# Reading a nanobody interface on an ABM domain

The target is an ABM domain-containing protein from an Actinomycetes bacterium, possibly just one domain of it: MTTLQASADGIDRLAEEAEAAIPVRLPGEKGILVIGDRQSGKGIAITFWEDEQAMRESEEAANKLRSEIAEGSGSEIVGVERFEVLVDQRG

The starting binder is a 123-residue nanobody: QVQLVESGGGLVQAGGSLRLSCAASGSDSFLNVMGWYRQAPGKERELVAAILENGFAEYADSVKGRFTISRDNAKNTVYLQMNSLKPEDTAVYYCNFNELVRREGRIPAYSYWGKGTPVTVSS

Here is the predicted structure of the unmutated complex.
């Protein structure tokens, strides 16, 4: 999970940059969810991985990508954290 | 503009081995993923293996333990060592190069494909 702080119009650019990168799928990557609050400029990007090894082996590549997306959208990376998915119900 | 040059395909008996190579030129990426896909007649193209610059790889379940992907970053070349080949491995194998490139505050993605190299595994 990556937490970002952007300007008011930076959320749209964050979404555009994240969407543009989707075609480059990293080994073991299973998806991405990007959410944002346009009033605060806060964004959250959640990447999903087959397992912990894939996530950790891709950490250097993911760091490069996060930095480029933040720069391209005028955002600041506030935090990056790793979690295990406990419940995934999306309909 | 990235160009891909594939080699190493052909006809082989079941149980045999082949090694595919694909050299990429013209890339200016800050991040890329190289890989191999295959397509048998009447089927959709499917992932065989993909590899990061650091060597971490993903494989299709059908080839795990038999195929090994590797890369030489200095030459921008990816290899697929195919061992214990089976008739169901018969397909056209395509080199794939996916990259992200810096362009004035944006990171466009580009996907490139080789022309394909036929592999036939006879019983």
């Amino acid at each position: 999970m990556t937490t970002l702080q952007a300007s008011a119009d930076g959320i749209d650019r964050l979404a555009e940059e994240a969407e543009a990168a989707i075609p480059v799928r990293l080994p073991g990557e299973k998806g991405i969810l990007v959410i944002g609050d346009r009033q605060s400029g806060k964004g959250i990007a959640i990447t999903f991985w087959e397992d912990e090894q894939a996530m950790r082996e891709s950490e250097e590549a993911a760091n490069k990508l996060r930095s480029e997306i933040a720069e391209g959208s005028g955002s600041e990376i506030v935090g990056v954290e790793r979690f295990e998915v406990l419940v995934d119900q999306r309909g | 503009q990235v160009q891909l040059v594939e080699s190493g395909g052909g006809l082989v008996q079941a149980g045999g081995s082949l090694r595919l190579s694909c050299a990429a030129s013209g890339s200016d990426s800050f991040l890329n993923v190289m890989g191999w896909y295959r397509q048998a007649p009447g089927k959709e193209r499917e992932l065989v293996a993909a590899i990061l610059e650091n060597g971490f790889a993903e494989y299709a379940d059908s080839v795990k333990g038999r195929f090994t992907i590797s890369r030489d970053n200095a030459k921008n070349t990816v290899y697929l060592q195919m061992n214990s080949l089976k008739p169901e491995d018969t397909a056209v194998y395509y080199c794939n190069f996916n990259e992200l490139v810096r362009r004035e505050g944006r990171i466009p993605a580009y996907s490139y494909w080789g022309k394909g190299t036929p592999v036939t595994v006879s019983s």

Numbering runs sequentially along each chain, without an antibody scheme. Nothing here has been tested at the bench: structures and binding effects all come from a model.

All three binding loops reach the target. CDR1 lies against a helix bearing Ala61, Lys64 and Glu68. CDR2 covers that helix's earlier turns and the target loop around Pro27. CDR3 stretches from the target's Val24 to the acidic Glu16, Glu17 and Glu68.

Each trial alters the reference, meaning the best design so far. Changed residues belong to the binder, and the partners they touch belong to the target.

## CDR1 and CDR2 around the target loop

Trial 1. Ala50 in CDR2 only grazes the target's Pro27. What does a large ring do here, in A50Y?

Prediction: Affinity is about the same, and the reference stays. Tyr50 lies along Arg25, Leu26 and Pro27, hydrogen bonding to Arg25 and the Leu26 backbone. However, the binder's Val33 loses Leu26 and Pro27, so the ring may simply trade one set of contacts for another.

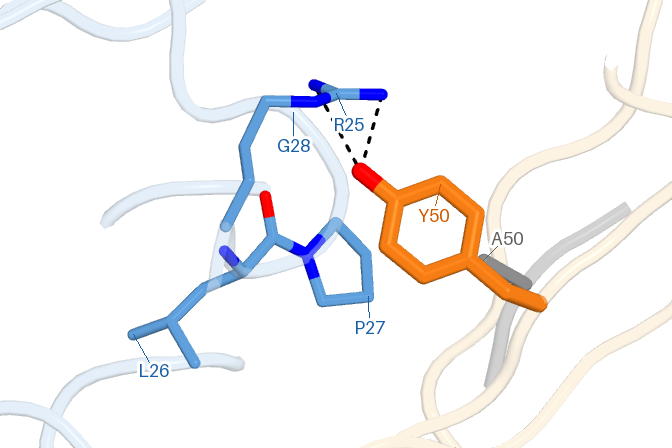
A50Y beside target Arg25, Leu26 and Pro27, with the old side chain gray, the new one orange and target residues blue. The close-ups each come from a single predicted structure, whose polar contacts are dashed; the text counts only contacts that most of the models share.

Trial 2. Leu31 in CDR1 rests against the target's Ala61. Does moving its branch point, with L31I, matter?

Prediction: Binding is essentially unchanged, so Leu31 remains. Ile31 reaches Lys64 and Leu65 as well as Ala61, yet the wider contact brings no benefit. Either hydrophobic shape seems to serve.

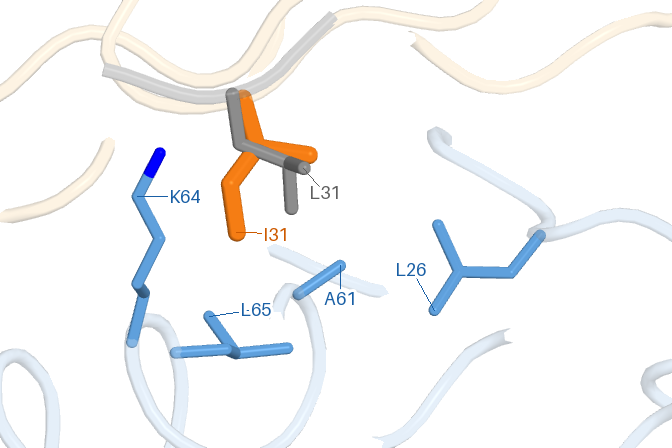
L31I with target Leu26, Ala61, Lys64 and Leu65.

Trial 3. Glu58 in CDR2 forms a salt bridge with the target's Arg25, touches Pro27 and hydrogen bonds to the Gly28 backbone. How does E58S fare?

Prediction: Affinity is lower, and Glu58 stays. The model cannot place this variant reliably, so its contacts are unknown. Serine is short and uncharged, and presumably cannot replace the link to Arg25.

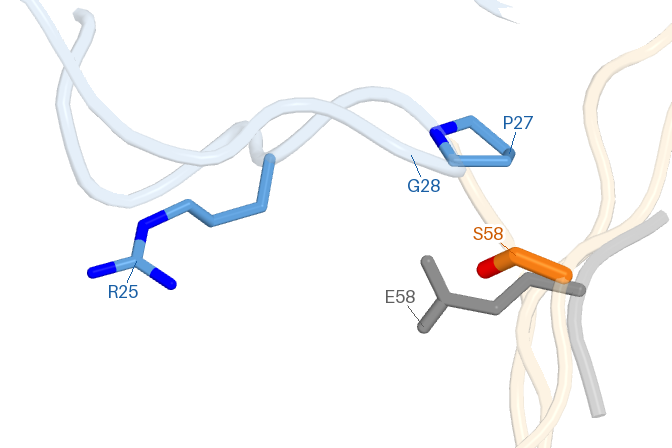
E58S with target Arg25, Pro27 and Gly28.

## Along the target's helices

Trial 4. Gly105 in CDR3 brushes the target's Glu17 and Gly72. What happens when G105P stiffens the loop?

Prediction: The change greatly impairs binding and is dropped. No dependable pose emerges. Glycine permits backbone angles that other residues disfavor, and the loop may need that freedom.

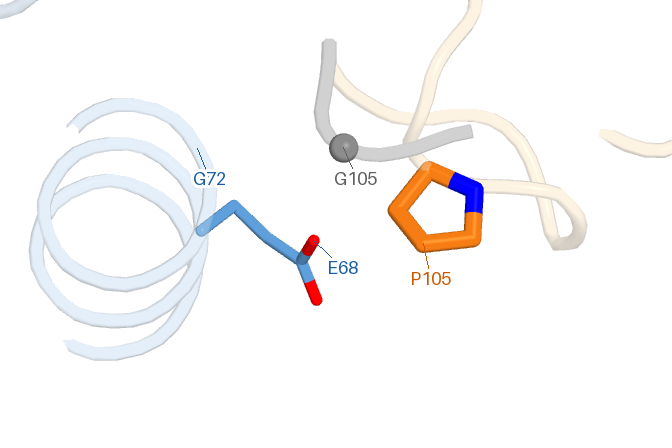
G105P, laid onto the reference's pose, with target Glu68 and Gly72.

Trial 5. Asn54 in CDR2 hydrogen bonds to the backbone of the target's Glu57. What comes of placing a positive charge there with N54R?

Prediction: Affinity falls, and the reference holds. Arg54 keeps the backbone bond and adds a salt bridge to Glu57, while the binder's Val33 loses Leu26. The ion pair may not repay the cost of stripping water from the charges and restraining a long side chain.

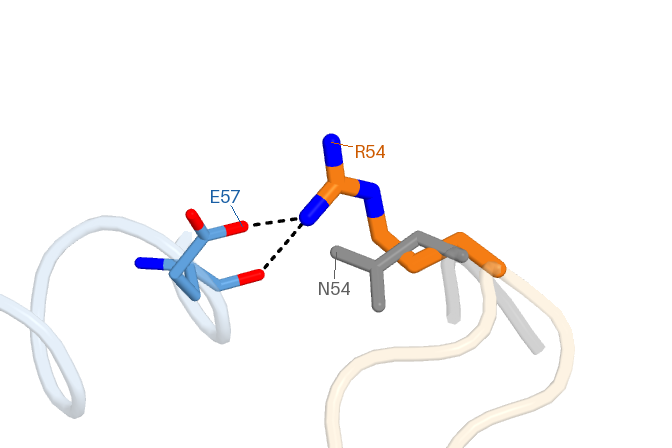
N54R with target Glu57.

Trial 6. In CDR3, Leu100 touches the target's Ala21 and Val24. Ile107 touches Glu68 and Ile69, and its backbone bonds to Glu17. What do L100Y and I107V do together?

Prediction: Affinity hardly moves, and neither change is kept. Tyr100 adds Leu65 and a hydrogen bond to the Val24 backbone, while Val107 keeps the same partners. Both may be tolerated, or their effects may cancel.

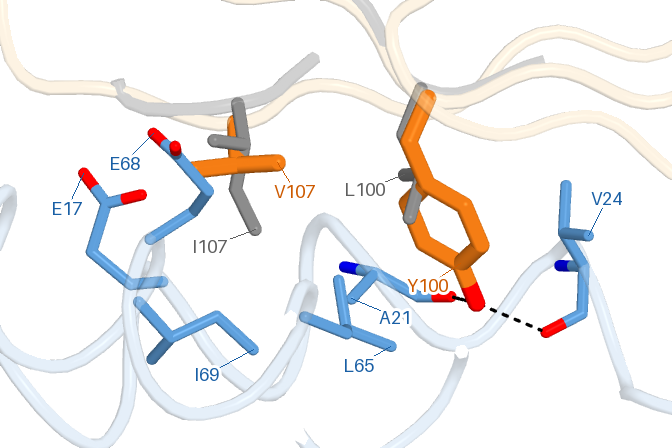
L100Y and I107V with target Glu17, Ala21, Val24, Leu65, Glu68 and Ile69.

## CDR2 between loop and helix

Trial 7. Leu52 sits against the target's Pro27 and Ser58. How does a smaller, polar residue do, in L52N?

Prediction: Affinity is higher, and this becomes the reference. Asn52 touches only Pro27, but its neighbors shift. The binder's Glu53 gains a salt bridge to Lys64, Phe30 reaches Leu65 and Leu31 reaches Leu26, although Asn54 loses its bond to Glu57. The smaller side chain probably lets both loops settle more favorably.

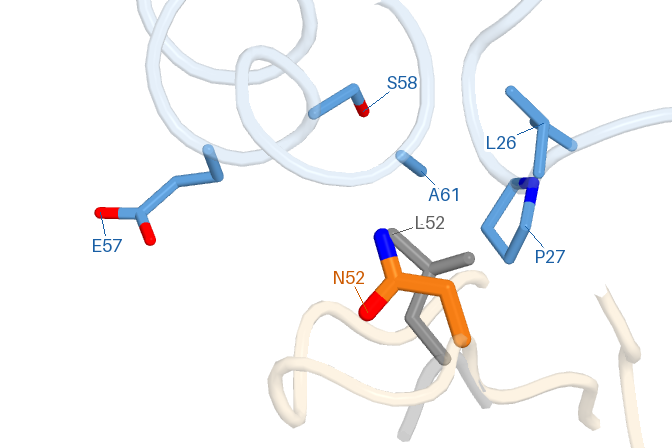
L52N with target Leu26, Pro27, Glu57, Ser58 and Ala61.

Trial 8. Asn54 now touches and hydrogen bonds to the target's Glu60. What follows from N54F?

Prediction: The change improves binding and joins Asn52 in the reference. Phe54 lies across Glu60, Ala61 and Lys64. Elsewhere, the binder's Leu31 gains Leu65, and Ile107 gains Ala20 and Ala21. Glutamate and lysine have nonpolar stems, which together with alanine likely make a good seat for a ring.

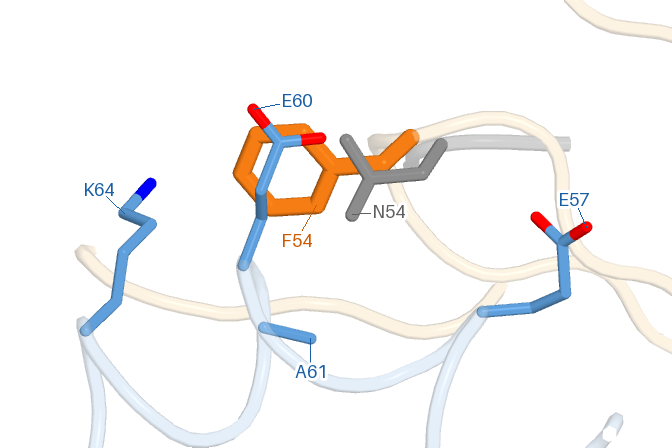
N54F with target Glu57, Glu60, Ala61 and Lys64.

Trial 9. Phe56 spans the target's Pro27, Ala54 and Glu57. What is the effect of F56V?

Prediction: Affinity drops, so Phe56 stays. Val56 reaches only Glu57, and the binder's distant Ile107 loses Ala20 and Ala21. Valine may disturb how the binder sits, but these contacts do not establish the cause.

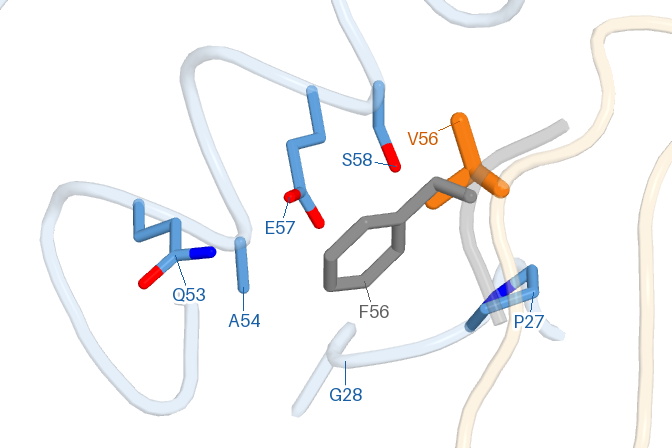
F56V with target Pro27, Ala54 and Glu57.

## The tip of CDR3

Trial 10. Arg102 forms salt bridges with the target's Glu17 and Glu68 and bonds to the Glu68 backbone, but lies near the like-charged Arg13. Arg106 just skims Glu16 and Glu17. How do R102H and R106Y fare together?

Prediction: Affinity is far lower, and both arginines remain. The variant's placement is too uncertain to read. Removing positive charge from an acidic patch is a plausible cause, though neither change can be blamed individually.

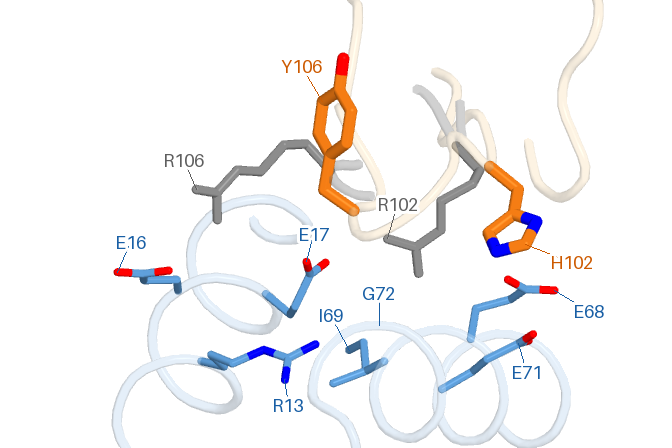
R102H and R106Y with target Arg13, Glu16, Glu17 and Glu68.

Trial 11. Gly105 now makes a backbone hydrogen bond to the target's Arg13. What does G105K do?

Prediction: It impairs binding severely and is discarded. The backbone bond survives, but the binder's Ile107 loses Glu17 and Ala20, and Leu31 loses Leu65. Since proline also fares badly, the loop probably depends on glycine's flexibility or small size.

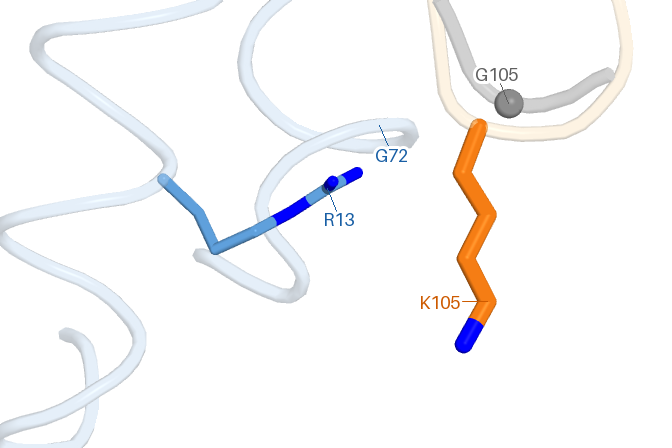
G105K with target Arg13 and Gly72.

## Around the target's Pro27

Trial 12. Phe56 still touches the target's Pro27, Ala54 and Glu57, while Pro108 in CDR3 has no lasting contact. What do F56Y and P108K bring?

Prediction: Affinity rises, and both changes enter the reference. Tyr56 adds Gln53 to the ring's partners, while Lys108 makes no persistent contact. The gain could come from the ring, or from altered CDR3 shape or charge; this trial cannot separate them.

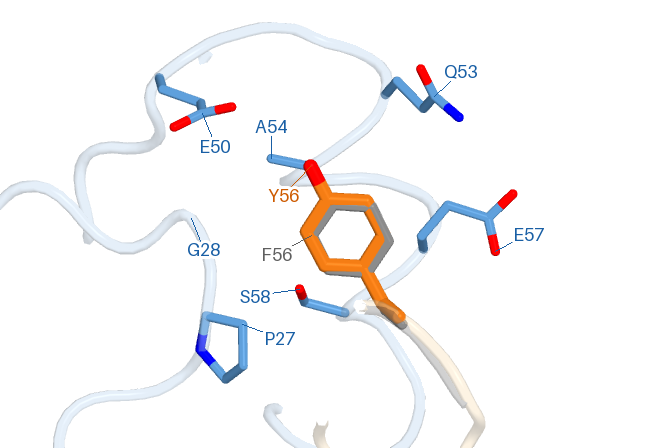
F56Y with target Pro27, Gln53, Ala54 and Glu57.

Trial 13. Asn52 touches the target's Pro27. What happens with the longer, charged side chain of N52R?

Prediction: Affinity is much lower, so Asn52 is retained. Arg52 hydrogen bonds to Ser58 and the Glu57 backbone, but the binder's Phe30, Glu53 and Phe54 all lose their links to Lys64. Its bulk likely pushes these neighbors out of place.

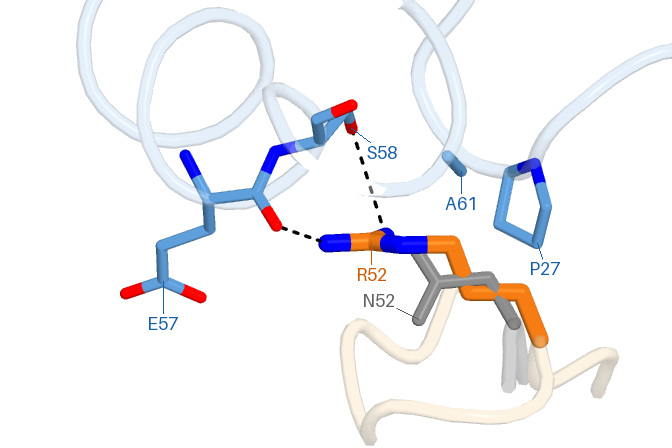
N52R with target Pro27, Glu57, Ser58 and Ala61.

Trial 14. Tyr56 covers the target's Pro27, Gln53, Ala54 and Glu57. What does trimming it with Y56A do?

Prediction: Binding is about level, and the reference keeps Tyr56. Ala56 touches only Glu57, and the binder's Leu31 loses Leu26. The binder's Glu58 is also no longer close to the target's Glu50, and that relief from repulsion might compensate. Evidently a ring is not essential, and the contacts leave unclear why alanine is tolerated when valine is not.

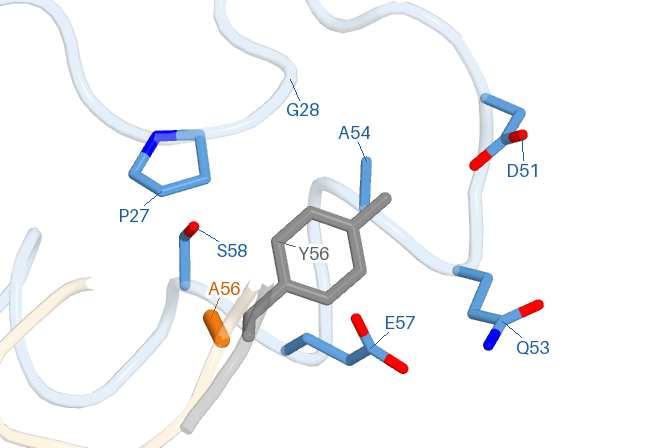
Y56A with target Pro27, Gln53, Ala54 and Glu57.

## CDR1 beside the target's Leu65

Trial 15. Phe30 lies against the target's Leu65 and Glu68, with a backbone hydrogen bond to Lys64. Does the added hydroxyl of F30Y matter?

Prediction: The change impairs binding and is left behind. Tyr30 keeps Lys64 and Glu68 but loses Leu65. The hydroxyl may draw the ring away from that hydrophobic partner.

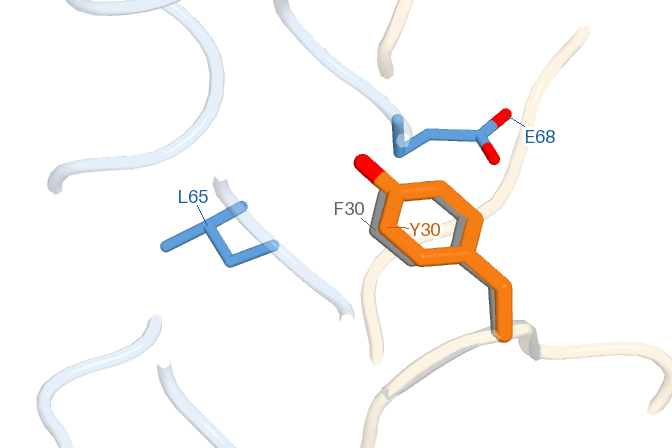
F30Y with target Leu65 and Glu68.

Trial 16. Phe30 has those same partners, and Val33 touches the target's Leu26 and Pro27. What results from F30V with V33T?

Prediction: Affinity falls sharply, and neither change is adopted. Val30 loses Leu65, while Thr33 keeps both partners but brings a polar group to a nonpolar patch. Either change, or both, could be responsible.

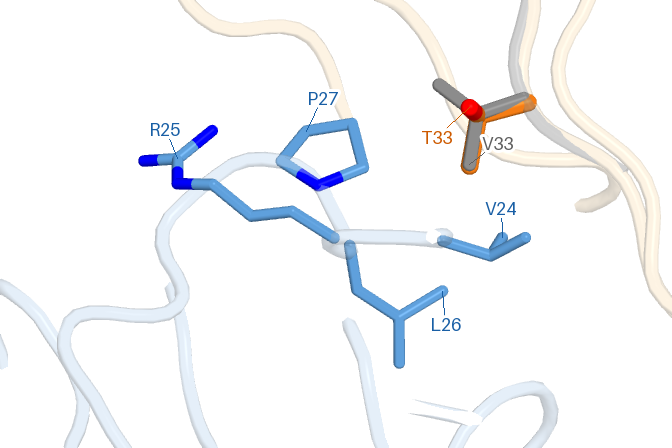
V33T with target Val24, Arg25, Leu26 and Pro27.

## The whole interface

The best design, from trial 12, carries L52N, N54F, F56Y and P108K. Its interface is modelled with confidence, and its predicted affinity is far higher than the starting design's.

Final sequence: QVQLVESGGGLVQAGGSLRLSCAASGSDSFLNVMGWYRQAPGKERELVAAINEFGYAEYADSVKGRFTISRDNAKNTVYLQMNSLKPEDTAVYYCNFNELVRREGRIKAYSYWGKGTPVTVSS

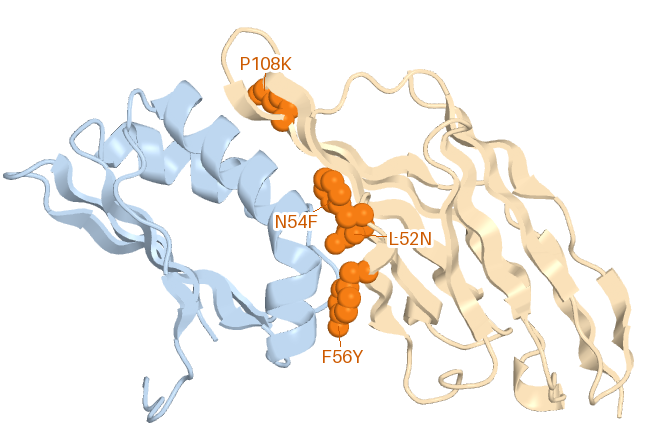
The final complex, with the target pale blue, the binder pale orange and side chains that differ from the start as orange spheres.

What does this target want from a binder? In CDR2, the predictions favor compact Asn52, which seems to let Glu53 reach the target's Lys64. They also favor Phe54 across the target's Glu60, Ala61 and Lys64, and acidic Glu58 facing its Arg25. Position 56 accepts tyrosine or alanine.

In CDR1, they favor Phe30 against the target's Leu65, with hydrophobic residues at 31 and 33. In CDR3, they favor glycine at 105 and keeping the Arg102 and Arg106 pair toward the target's acidic patch, with Leu100 and Ile107 covering nearby nonpolar surface.

The predictions argue against arginine at binder positions 52 or 54, serine at 58, valine at 56, tyrosine at 30, and proline or lysine at 105. A new hydrogen bond or salt bridge is expected to offer little when it displaces the contacts around it.